# Mutations in an antibody Fv designed against ribosomal protein bS6

Target, small ribosomal subunit protein bS6 from Candidatus Acidulodesulfobacterales: MTKGGILKNNIFSDINHNFPRKYETVIIINPDLDDSQYNQFIEKIKGIIVKENAEIISISDWGLRKLSYEIKKISKGRYVVIHFLAKSNVVAELERNLRNIEDCLRYQTVLFTNDLESSKEEAVNV

Starting Fv, with heavy (HC) and light (LC) chains each numbered sequentially: VH: EVQLVESGGDLVKPGGSLKLSCAASGFTFSYYWMSWVRQTPDKRLEWVATISGLGRLTYYPDTVKGRFTISRDNAKNTLYLQMSSLKSEDTAMYYCTRLEIPINPKSSPGIYWGQGTSVTVSS VL: NIMMTQSPSSLAVSAGEKVTMNCKSSQSLLNENFKKNNLAWYQQKPGQSPKLLIYWGSTRASGVPDRFTGSGSGTDFTLTISSVQTEDLAVYYCHQDLKGHRYTFGGGTKLEIK

The two are predicted to dock like this:
Amino acid sequence: MTKGGILKNNIFSDINHNFPRKYETVIIINPDLDDSQYNQFIEKIKGIIVKENAEIISISDWGLRKLSYEIKKISKGRYVVIHFLAKSNVVAELERNLRNIEDCLRYQTVLFTNDLESSKEEAVNV
Amino acid sequence: EVQLVESGGDLVKPGGSLKLSCAASGFTFSYYWMSWVRQTPDKRLEWVATISGLGRLTYYPDTVKGRFTISRDNAKNTLYLQMSSLKSEDTAMYYCTRLEIPINPKSSPGIYWGQGTSVTVSS
Amino acid sequence: NIMMTQSPSSLAVSAGEKVTMNCKSSQSLLNENFKKNNLAWYQQKPGQSPKLLIYWGSTRASGVPDRFTGSGSGTDFTLTISSVQTEDLAVYYCHQDLKGHRYTFGGGTKLEIK
């Protein structure tokens, strides 16, 4: 068994490589942004996703939450969850942009299996 | 300010075809899902079609599936509804609508409505 | 499909009276992410397109007078007009968008002013 699945059945990987999938990105944002700065940050994220030819499914602001550990000496952060439909290369580009945004304290993207929530999700017709 | 202006409504015979347009302005069109909603003569409101921001996802109720096609041209900020195999029960005022992406609990999730374009299907 | 049922279908009252109209959904409209109900009320005056009055079940849209109140949760919702004005002549629709891509309207309640 190859660790990490880097050479997992080669041919099957090629067949499914560019199929769009649902992703979830959780972003922790600087809690000190005012409304204008926050809106500009959100618009920038929307722009990145759409520029990379990905569909925005939902953006959910979970509000200010206390962090388990400080990040850059900040003990609270604003949590935003984004669901989007994209090919895998979009994840790398989104995260590259997030890494370069000072007010983005943390980010994590996972494949969204669509098994827990019914709001706004739908099957891909492509 | 968000503006949605429909056009293309007309009188057509049963079995005919018609294409409606909706010109959008005042917002970044490709960010938003769009829909068509119709109001029949008895004043009932019926959802007709929904399309995702880039157009990859489309949804229809059974009453129009296979006969209507929603599409968009993001370069022209225009939403379309292609109607075919029209029936008398398709007679309605057709509204272009924009769906909101709620960012937080205080954001308005309301539908923005155009002014409508009238479609009449009769002999 | 989520079915929306409104009652009454019509009513007539004198200006200044309190009016209550109801909306029932075939399933819960609670949005799990926001912990609020995906229920809106629209007002359609004669010759106009629908206009948003209430969203999230109970939040008044900008510019909507205090006399309009939305309440209820889950599957049962109420629109109340505490003191009806002559300009409130309209059809009132409840609306759900829980899934965001398929949405439905109630059959409407026509309000007439004597």
């Amino acid at each position: 068994m190859t660790k990490g699945g880097i050479l997992k059945n080669n041919i099957f990987s090629d067949i499914n490589h560019n199929f769009p999938r649902k992703y979830e990105t959780v972003i922790i944002i600087n809690p000190d942004l005012d409304d204008s700065q926050y809106n500009q940050f959100i618009e920038k994220i929307k722009g990145i996703i759409v520029k990379e030819n990905a569909e925005i499914i939902s953006i959910s602001d979970w509000g200010l939450r206390k962090l388990s550990y400080e990040i850059k000496k900040i003990s609270k952060g604003r949590y935003v969850v984004i669901h989007f439909l994209a090919k895998s290369n979009v994840v790398a580009e989104l995260e590259r942009n997030l890494r370069n945004i000072e007010d983005c304290l943390r980010y994590q993207t996972v494949l969204f299996t669509n098994d827990l929530e019914s709001s706004k999700e739908e099957a891909v017709n492509v | 300010e968000v503006q949605l202006v429909e056009s293309g409504g007309d009188l057509v015979k049963p079995g005919g075809s018609l294409k409606l347009s909706c010109a959008a302005s005042g917002f970044t069109f490709s960010y938003y899902w769009m829909s068509w909603v119709r109001q029949t003569p008895d004043k009932r409101l019926e959802w007709v079609a929904t399309i995702s921001g880039l157009g990859r996802l489309t949804y229809y109720p059974d009453t129009v599936k296979g006969r209507f096609t929603i599409s968009r041209d993001n370069a022209k900020n225009t939403l379309y509804l292609q109607m075919s195999s029209l029936k008398s029960e398709d007679t309605a005022m057709y509204y272009c609508t924009r769906l909101e992406i709620p960012i937080n609990p205080k954001s308005s999730p309301g539908i923005y409505w155009g002014q409508g374009t009238s479609v009449t299907v009769s002999s | 499909n989520i079915m929306m049922t409104q009652s009454p279908s019509s009513l007539a009252v004198s200006a200044g009276e309190k009016v209550t109209m109801n909306c029932k959904s075939s399933q819960s409209l609670l949005n799990e992410n926001f912990k609020k109900n995906n229920l809106a009320w629209y007002q359609q005056k004669p010759g106009q397109s629908p206009k948003l009055l209430i969203y999230w079940g109970s939040t008044r849209a900008s510019g909507v007078p205090d006399r309009f109140t939305g309440s209820g949760s889950g599957t049962d919702f109420t629109l109340t007009i505490s003191s009806v004005q002559t300009e409130d002549l309209a059809v009132y629709y409840c609306h759900q968008d829980l899934k965001g891509h398929r949405y439905t309207f109630g059959g409407g309640t026509k309000l007439e002013i004597k």

All structures and binding outcomes here are computed predictions, with no experimental measurement behind them.

## 1. HC Y31Q

HC Y31Q replaced a CDR-H1 tyrosine that lay against K46, G47 and V50 on a target helix. For predicted binding, the mutation was neutral, and the starting design remained the running best.

The glutamine made no lasting contact, and HC L54 lost its packing against target N53 and A54. New contacts may have compensated: HC W33 met target I57, HC S52 packed against target E55, and the HC G55 backbone hydrogen-bonded to target N125.

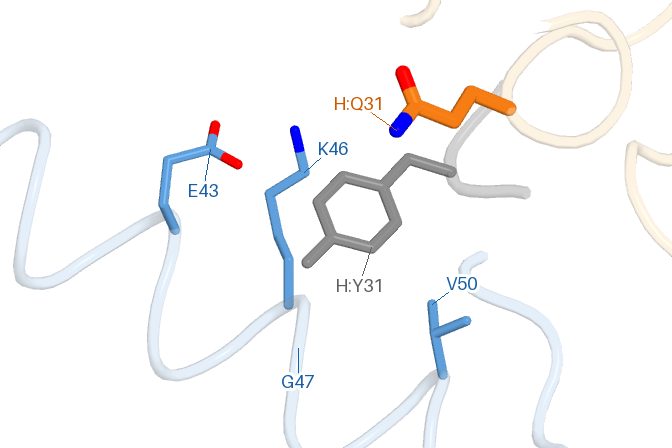
HC Y31Q, with the old side chain in gray, the new one in orange, and target E43, K46, G47 and V50 in blue. Throughout, dashed lines are the polar contacts of just the one model drawn; only those that persist from model to model count as bonds in the text.

## 2. HC Y31D

HC Y31D put an acid in place of the same tyrosine beside target K46, G47 and V50. This variant was predicted to be a far weaker binder than the running best.

It could not be placed reliably on the target. Despite the nearby lysine, the patch probably offered mostly nonpolar surface, where a short carboxylate would shed water for little return.

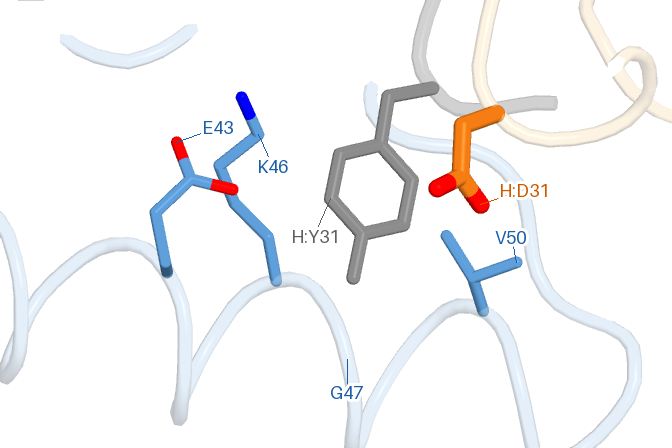
HC Y31D with target E43, K46, G47 and V50.

## 3. LC N33Q

LC N33Q lengthened a CDR-L1 amide that only grazed target S60. With the mutation in place, predicted affinity was essentially unchanged, and the asparagine was kept.

The glutamine brushed target W62 instead. Exchanging one marginal contact for another apparently mattered little.

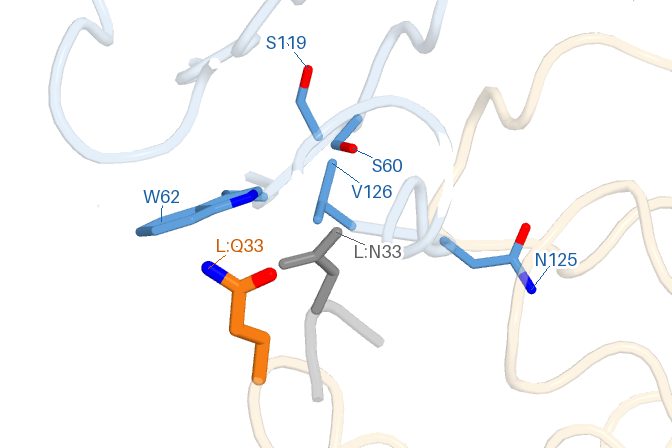
LC N33Q with target residues including S60 and W62.

## 4. HC E100F

HC E100F replaced a CDR-H3 glutamate that had no persistent target contact. Its modelled effect on binding was neutral, and it was not adopted.

The phenylalanine also found no partner, although HC W33 gained contact with target I57. Added hydrophobic surface presumably offered nothing at a position out of the target's reach.

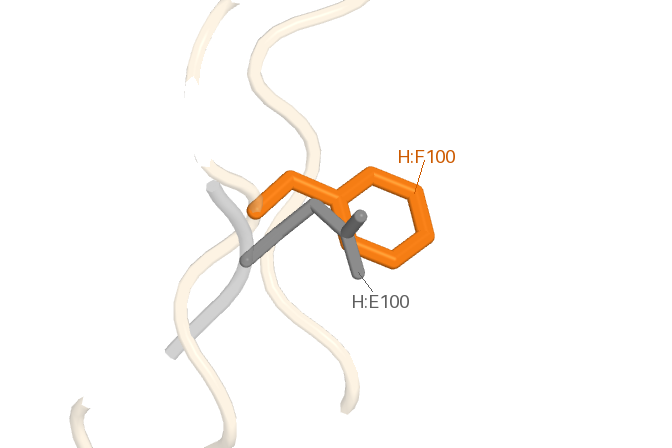
HC E100F, with no target residue near enough to be drawn.

## 5. HC Y31F

HC Y31F removed the hydroxyl from the ring resting on target K46, G47 and V50. The variant was predicted to bind more strongly than the running best and took its place.

The phenylalanine covered the same residues, while the binder shifted on the target. Glycine leaves a flat spot on a helix that a ring can occupy, here flanked by valine and the hydrocarbon stem of lysine. Phenylalanine plausibly kept that fit without the cost of accommodating a hydroxyl, though the shift may also have contributed.

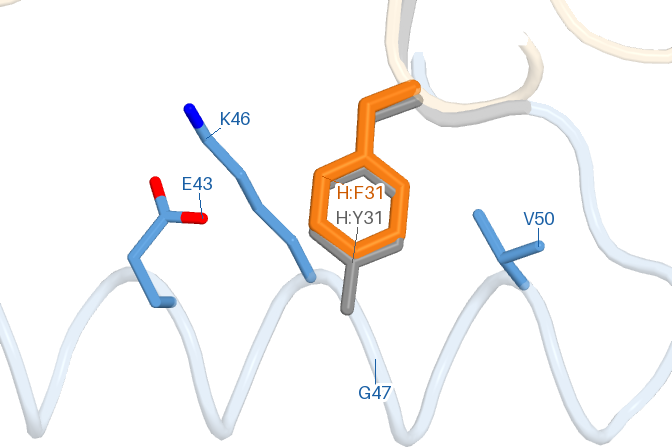
HC Y31F with target E43, K46, G47 and V50.

## 6. HC L57F

In the design now carrying HC F31, HC L57F enlarged a CDR-H2 leucine that contacted target L85. Once the mutation was introduced, predicted affinity was lower.

The ring reached target E55 as well as L85, and the binding pose moved. The wider side chain may have disturbed a good leucine-to-leucine fit next to the loop's hydrogen bonds with target E55.

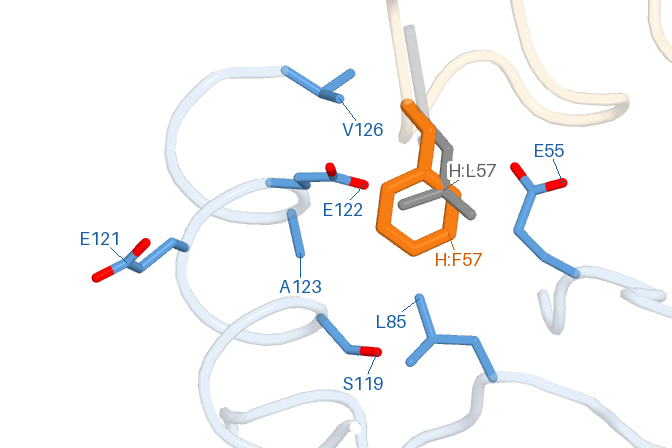
HC L57F with target residues including E55, L85, E121 and E122.

## 7. HC G53S

HC G53S added a side chain to a CDR-H2 glycine whose backbone hydrogen-bonded to target E55. As far as predicted binding went, the mutation was detrimental.

The serine kept that bond and added its own to target E55, while HC W33 gained packing against target I57. These contacts did not explain the loss. The turn may have needed the small size or backbone freedom of glycine.

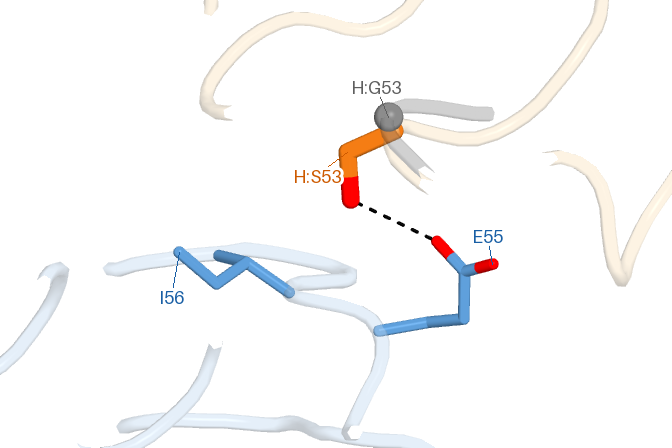
HC G53S with target E55 and I56.

## 8. LC R102N

LC R102N removed the charge from a CDR-L3 position with no stable target contact. The variant was computed to be comparable to the running best, which kept its arginine.

The asparagine likewise stayed clear of the target, and the HC G55 backbone lost its hydrogen bond to target E55. Neither side chain appeared to contribute much in this pose.

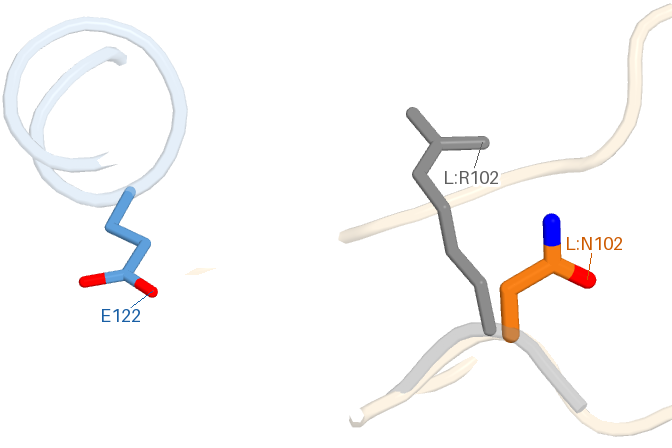
LC R102N with target E122.

## 9. HC I103Y

HC I103Y replaced a CDR-H3 isoleucine that packed against target I59 and D61 and shared a backbone-to-backbone hydrogen bond with D61. With tyrosine in the sequence, expected affinity fell.

The tyrosine only skimmed target Y38, I59 and D61. The backbone bond disappeared, as did the packing of HC N104 against target D61. The bulky ring probably displaced the loop from the target strand, a loss that new contacts (HC W33 with target I57, HC K106 with target D35, LC F34 with target D61) did not repay.

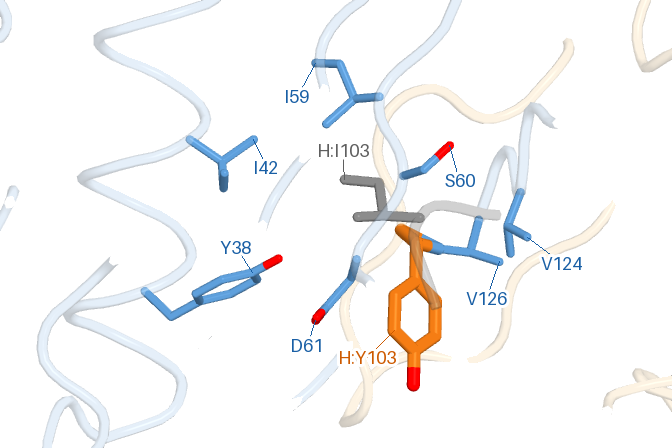
HC I103Y with target residues including Y38, I42, I59 and D61.

## 10. HC G53Y

HC G53Y placed a large ring on the glycine whose backbone bonded to target E55. The variant was predicted to bind far more weakly than the running best.

No dependable model of the complex emerged. Together with the milder loss for serine, this suggested a tight turn in which larger side chains were increasingly disruptive.

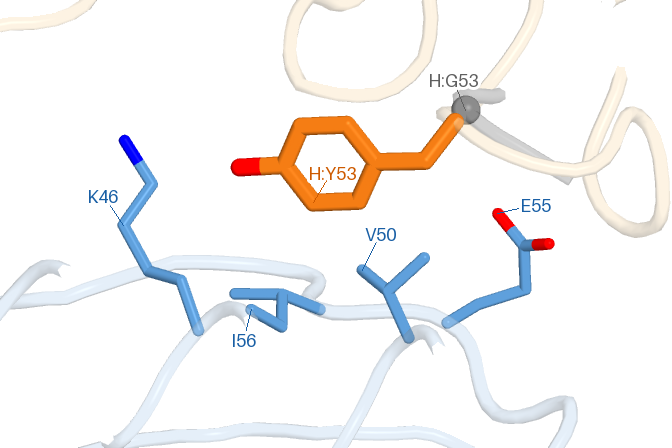
HC G53Y with target K46, V50, E55 and I56.

## 11. HC L57K

HC L57K substituted a charged residue for the leucine touching target L85. For modelled binding, the mutation was severely detrimental.

The binder's position on the target became uncertain. Although acidic target residues lay nearby, lysine probably brought a charge into a contact that needed a compact, nonpolar partner.

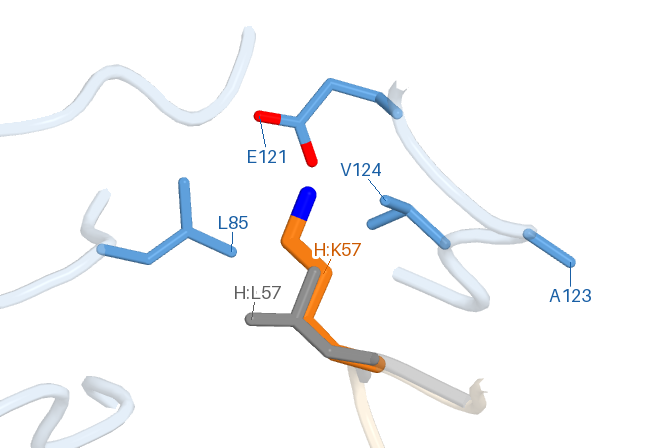
The HC L57K variant laid onto the earlier design's pose, with target L85, E121, A123 and V124.

## 12. HC F31L

HC F31L exchanged the ring on target K46, G47 and V50 for a branched aliphatic side chain. With leucine present, predicted affinity dropped, so phenylalanine was retained.

The leucine reached only target V50. Elsewhere, LC R102 gained packing and a salt bridge with target E121, and the HC G55 backbone bonded to target N125. Hydrophobicity alone seemed insufficient to match phenylalanine, whose flat face covered more of the helix.

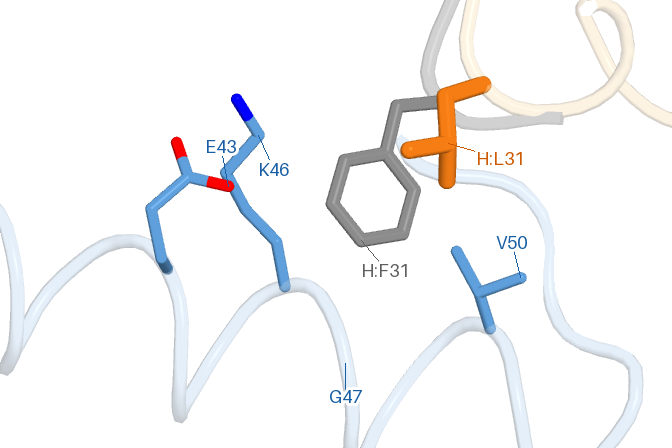
HC F31L with target E43, K46, G47 and V50.

## 13. HC L54F

HC L54F enlarged a CDR-H2 leucine that lay along target N53, A54 and E55 and bonded to E55 through its backbone. The result was a weaker predicted binder than the running best.

The phenylalanine kept the backbone bond but traded target A54 for V50, and HC W33 picked up target I57. Meanwhile, HC F31 lost target K46 and G47. The two rings may have competed for space around target V50, spoiling the fit on the helix.

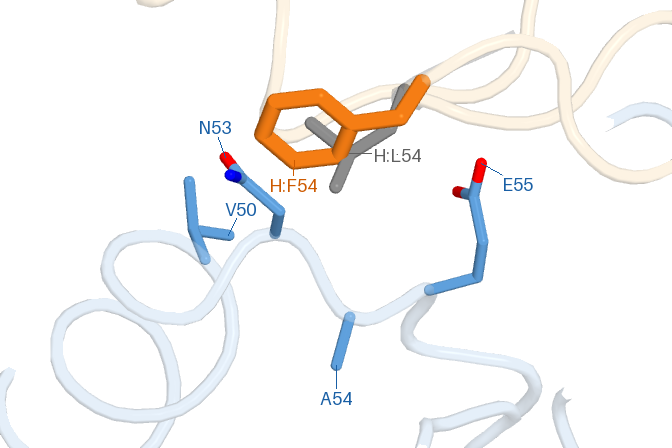
HC L54F with target V50, N53, A54 and E55.

## 14. HC I103M

HC I103M put a flexible, unbranched side chain in place of the isoleucine contacting target I59 and D61. In terms of predicted binding, the mutation was neutral, and isoleucine stayed.

The methionine packed against target I42 and I59 and preserved the backbone bond with D61. The contrast with tyrosine suggested that maintaining this bond mattered more than the exact side-chain contacts.

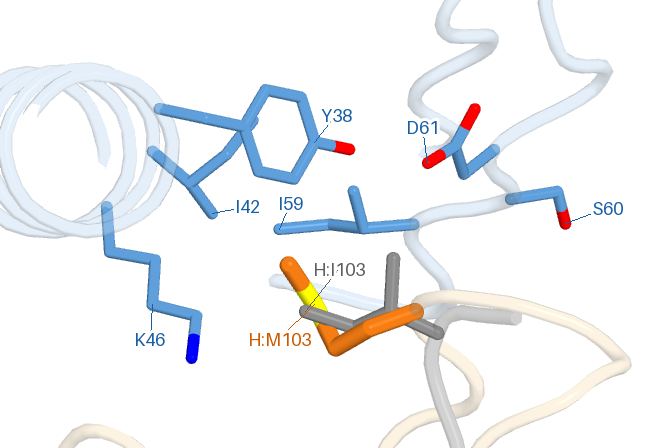
HC I103M with target residues including I42, I59 and D61.

## 15. HC P102F

HC P102F replaced a CDR-H3 proline that had only a glancing contact with target I59. The variant was predicted to be a stronger binder and became the running best.

The phenylalanine settled against target Y38, I42, I59 and D61, spanning helix and strand. The pose shifted, with HC I101 gaining target K46 and I56 and HC W33 gaining target I57, while HC I103 lost its packing against target I59. The ring likely filled a largely hydrophobic site that proline had left open, and removing proline's constraint may have helped the loop adjust.

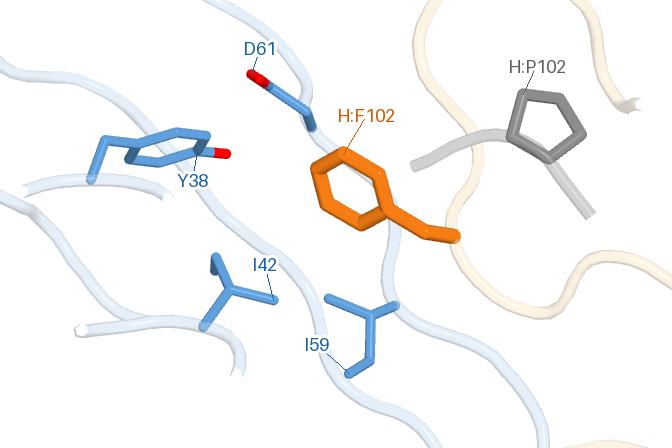
HC P102F, with the old binder laid onto the new pose beside target Y38, I42, I59 and D61.

## 16. HC S52M

In the design carrying HC F31 and F102, HC S52M replaced a CDR-H2 serine hydrogen-bonded to target E55. After the substitution, computed affinity was about the same, and serine was kept.

The methionine packed against target E55 and L85. That added surface apparently balanced the lost hydrogen bond.

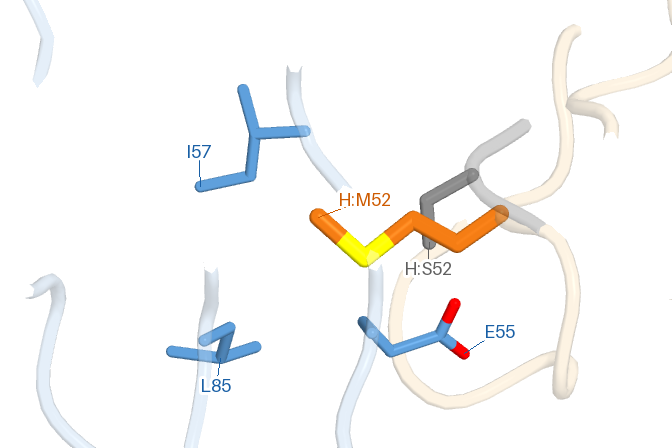
HC S52M with target E55, I57 and L85.

## 17. HC Y59R

HC Y59R replaced a CDR-H2 tyrosine hydrogen-bonded to target E122. Its predicted effect on binding was neutral, leaving the running best unchanged.

The arginine lay against target E122 and formed a salt bridge with it. On a target loop that was probably exposed to water, the charge pair may have been worth no more than the original hydrogen bond.

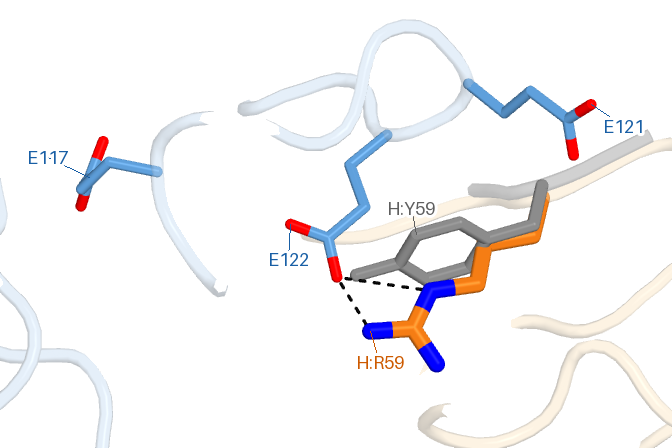
HC Y59R with target E117, E121 and E122.

## The best design and what the predictions favored

The overall best design carried HC Y31F and HC P102F and was predicted to bind far better than the starting Fv, with a confidently modelled interface.

Its sequence was: VH: EVQLVESGGDLVKPGGSLKLSCAASGFTFSFYWMSWVRQTPDKRLEWVATISGLGRLTYYPDTVKGRFTISRDNAKNTLYLQMSSLKSEDTAMYYCTRLEIFINPKSSPGIYWGQGTSVTVSS VL: NIMMTQSPSSLAVSAGEKVTMNCKSSQSLLNENFKKNNLAWYQQKPGQSPKLLIYWGSTRASGVPDRFTGSGSGTDFTLTISSVQTEDLAVYYCHQDLKGHRYTFGGGTKLEIK

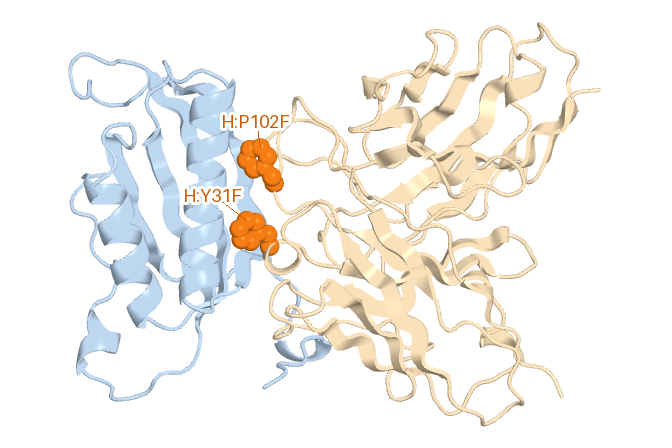
The final complex, with the target in pale blue, the binder in pale orange, and the side chains changed by HC Y31F and HC P102F as orange spheres.

The predictions favored phenylalanine on two largely nonpolar target patches: at HC 31 against K46, G47 and V50, and at HC 102 against Y38, I42, I59 and D61. Backbone hydrogen bonds supported this packing. HC 53 to 56 gripped target E55, while HC I101 and I103 paired with the target strand at I59 and D61. HC W33, which was never varied, engaged target I56 and I57.

Around those bonds, the models preferred glycine at HC 53, leucine at HC 54 and 57, and isoleucine or methionine at HC 103. The alternatives tried at HC 52, 59 and 100 and at LC 33 and 102 were tolerated without benefit.

The predictions argued against aspartate or leucine in place of the HC 31 ring, lysine at HC 57, serine or tyrosine at HC 53, and aromatic bulk at HC 54, 57 or 103. Extra hydrogen bonds or salt bridges did not by themselves raise predicted affinity. Rings were favored where they covered available target surface without disturbing neighboring contacts.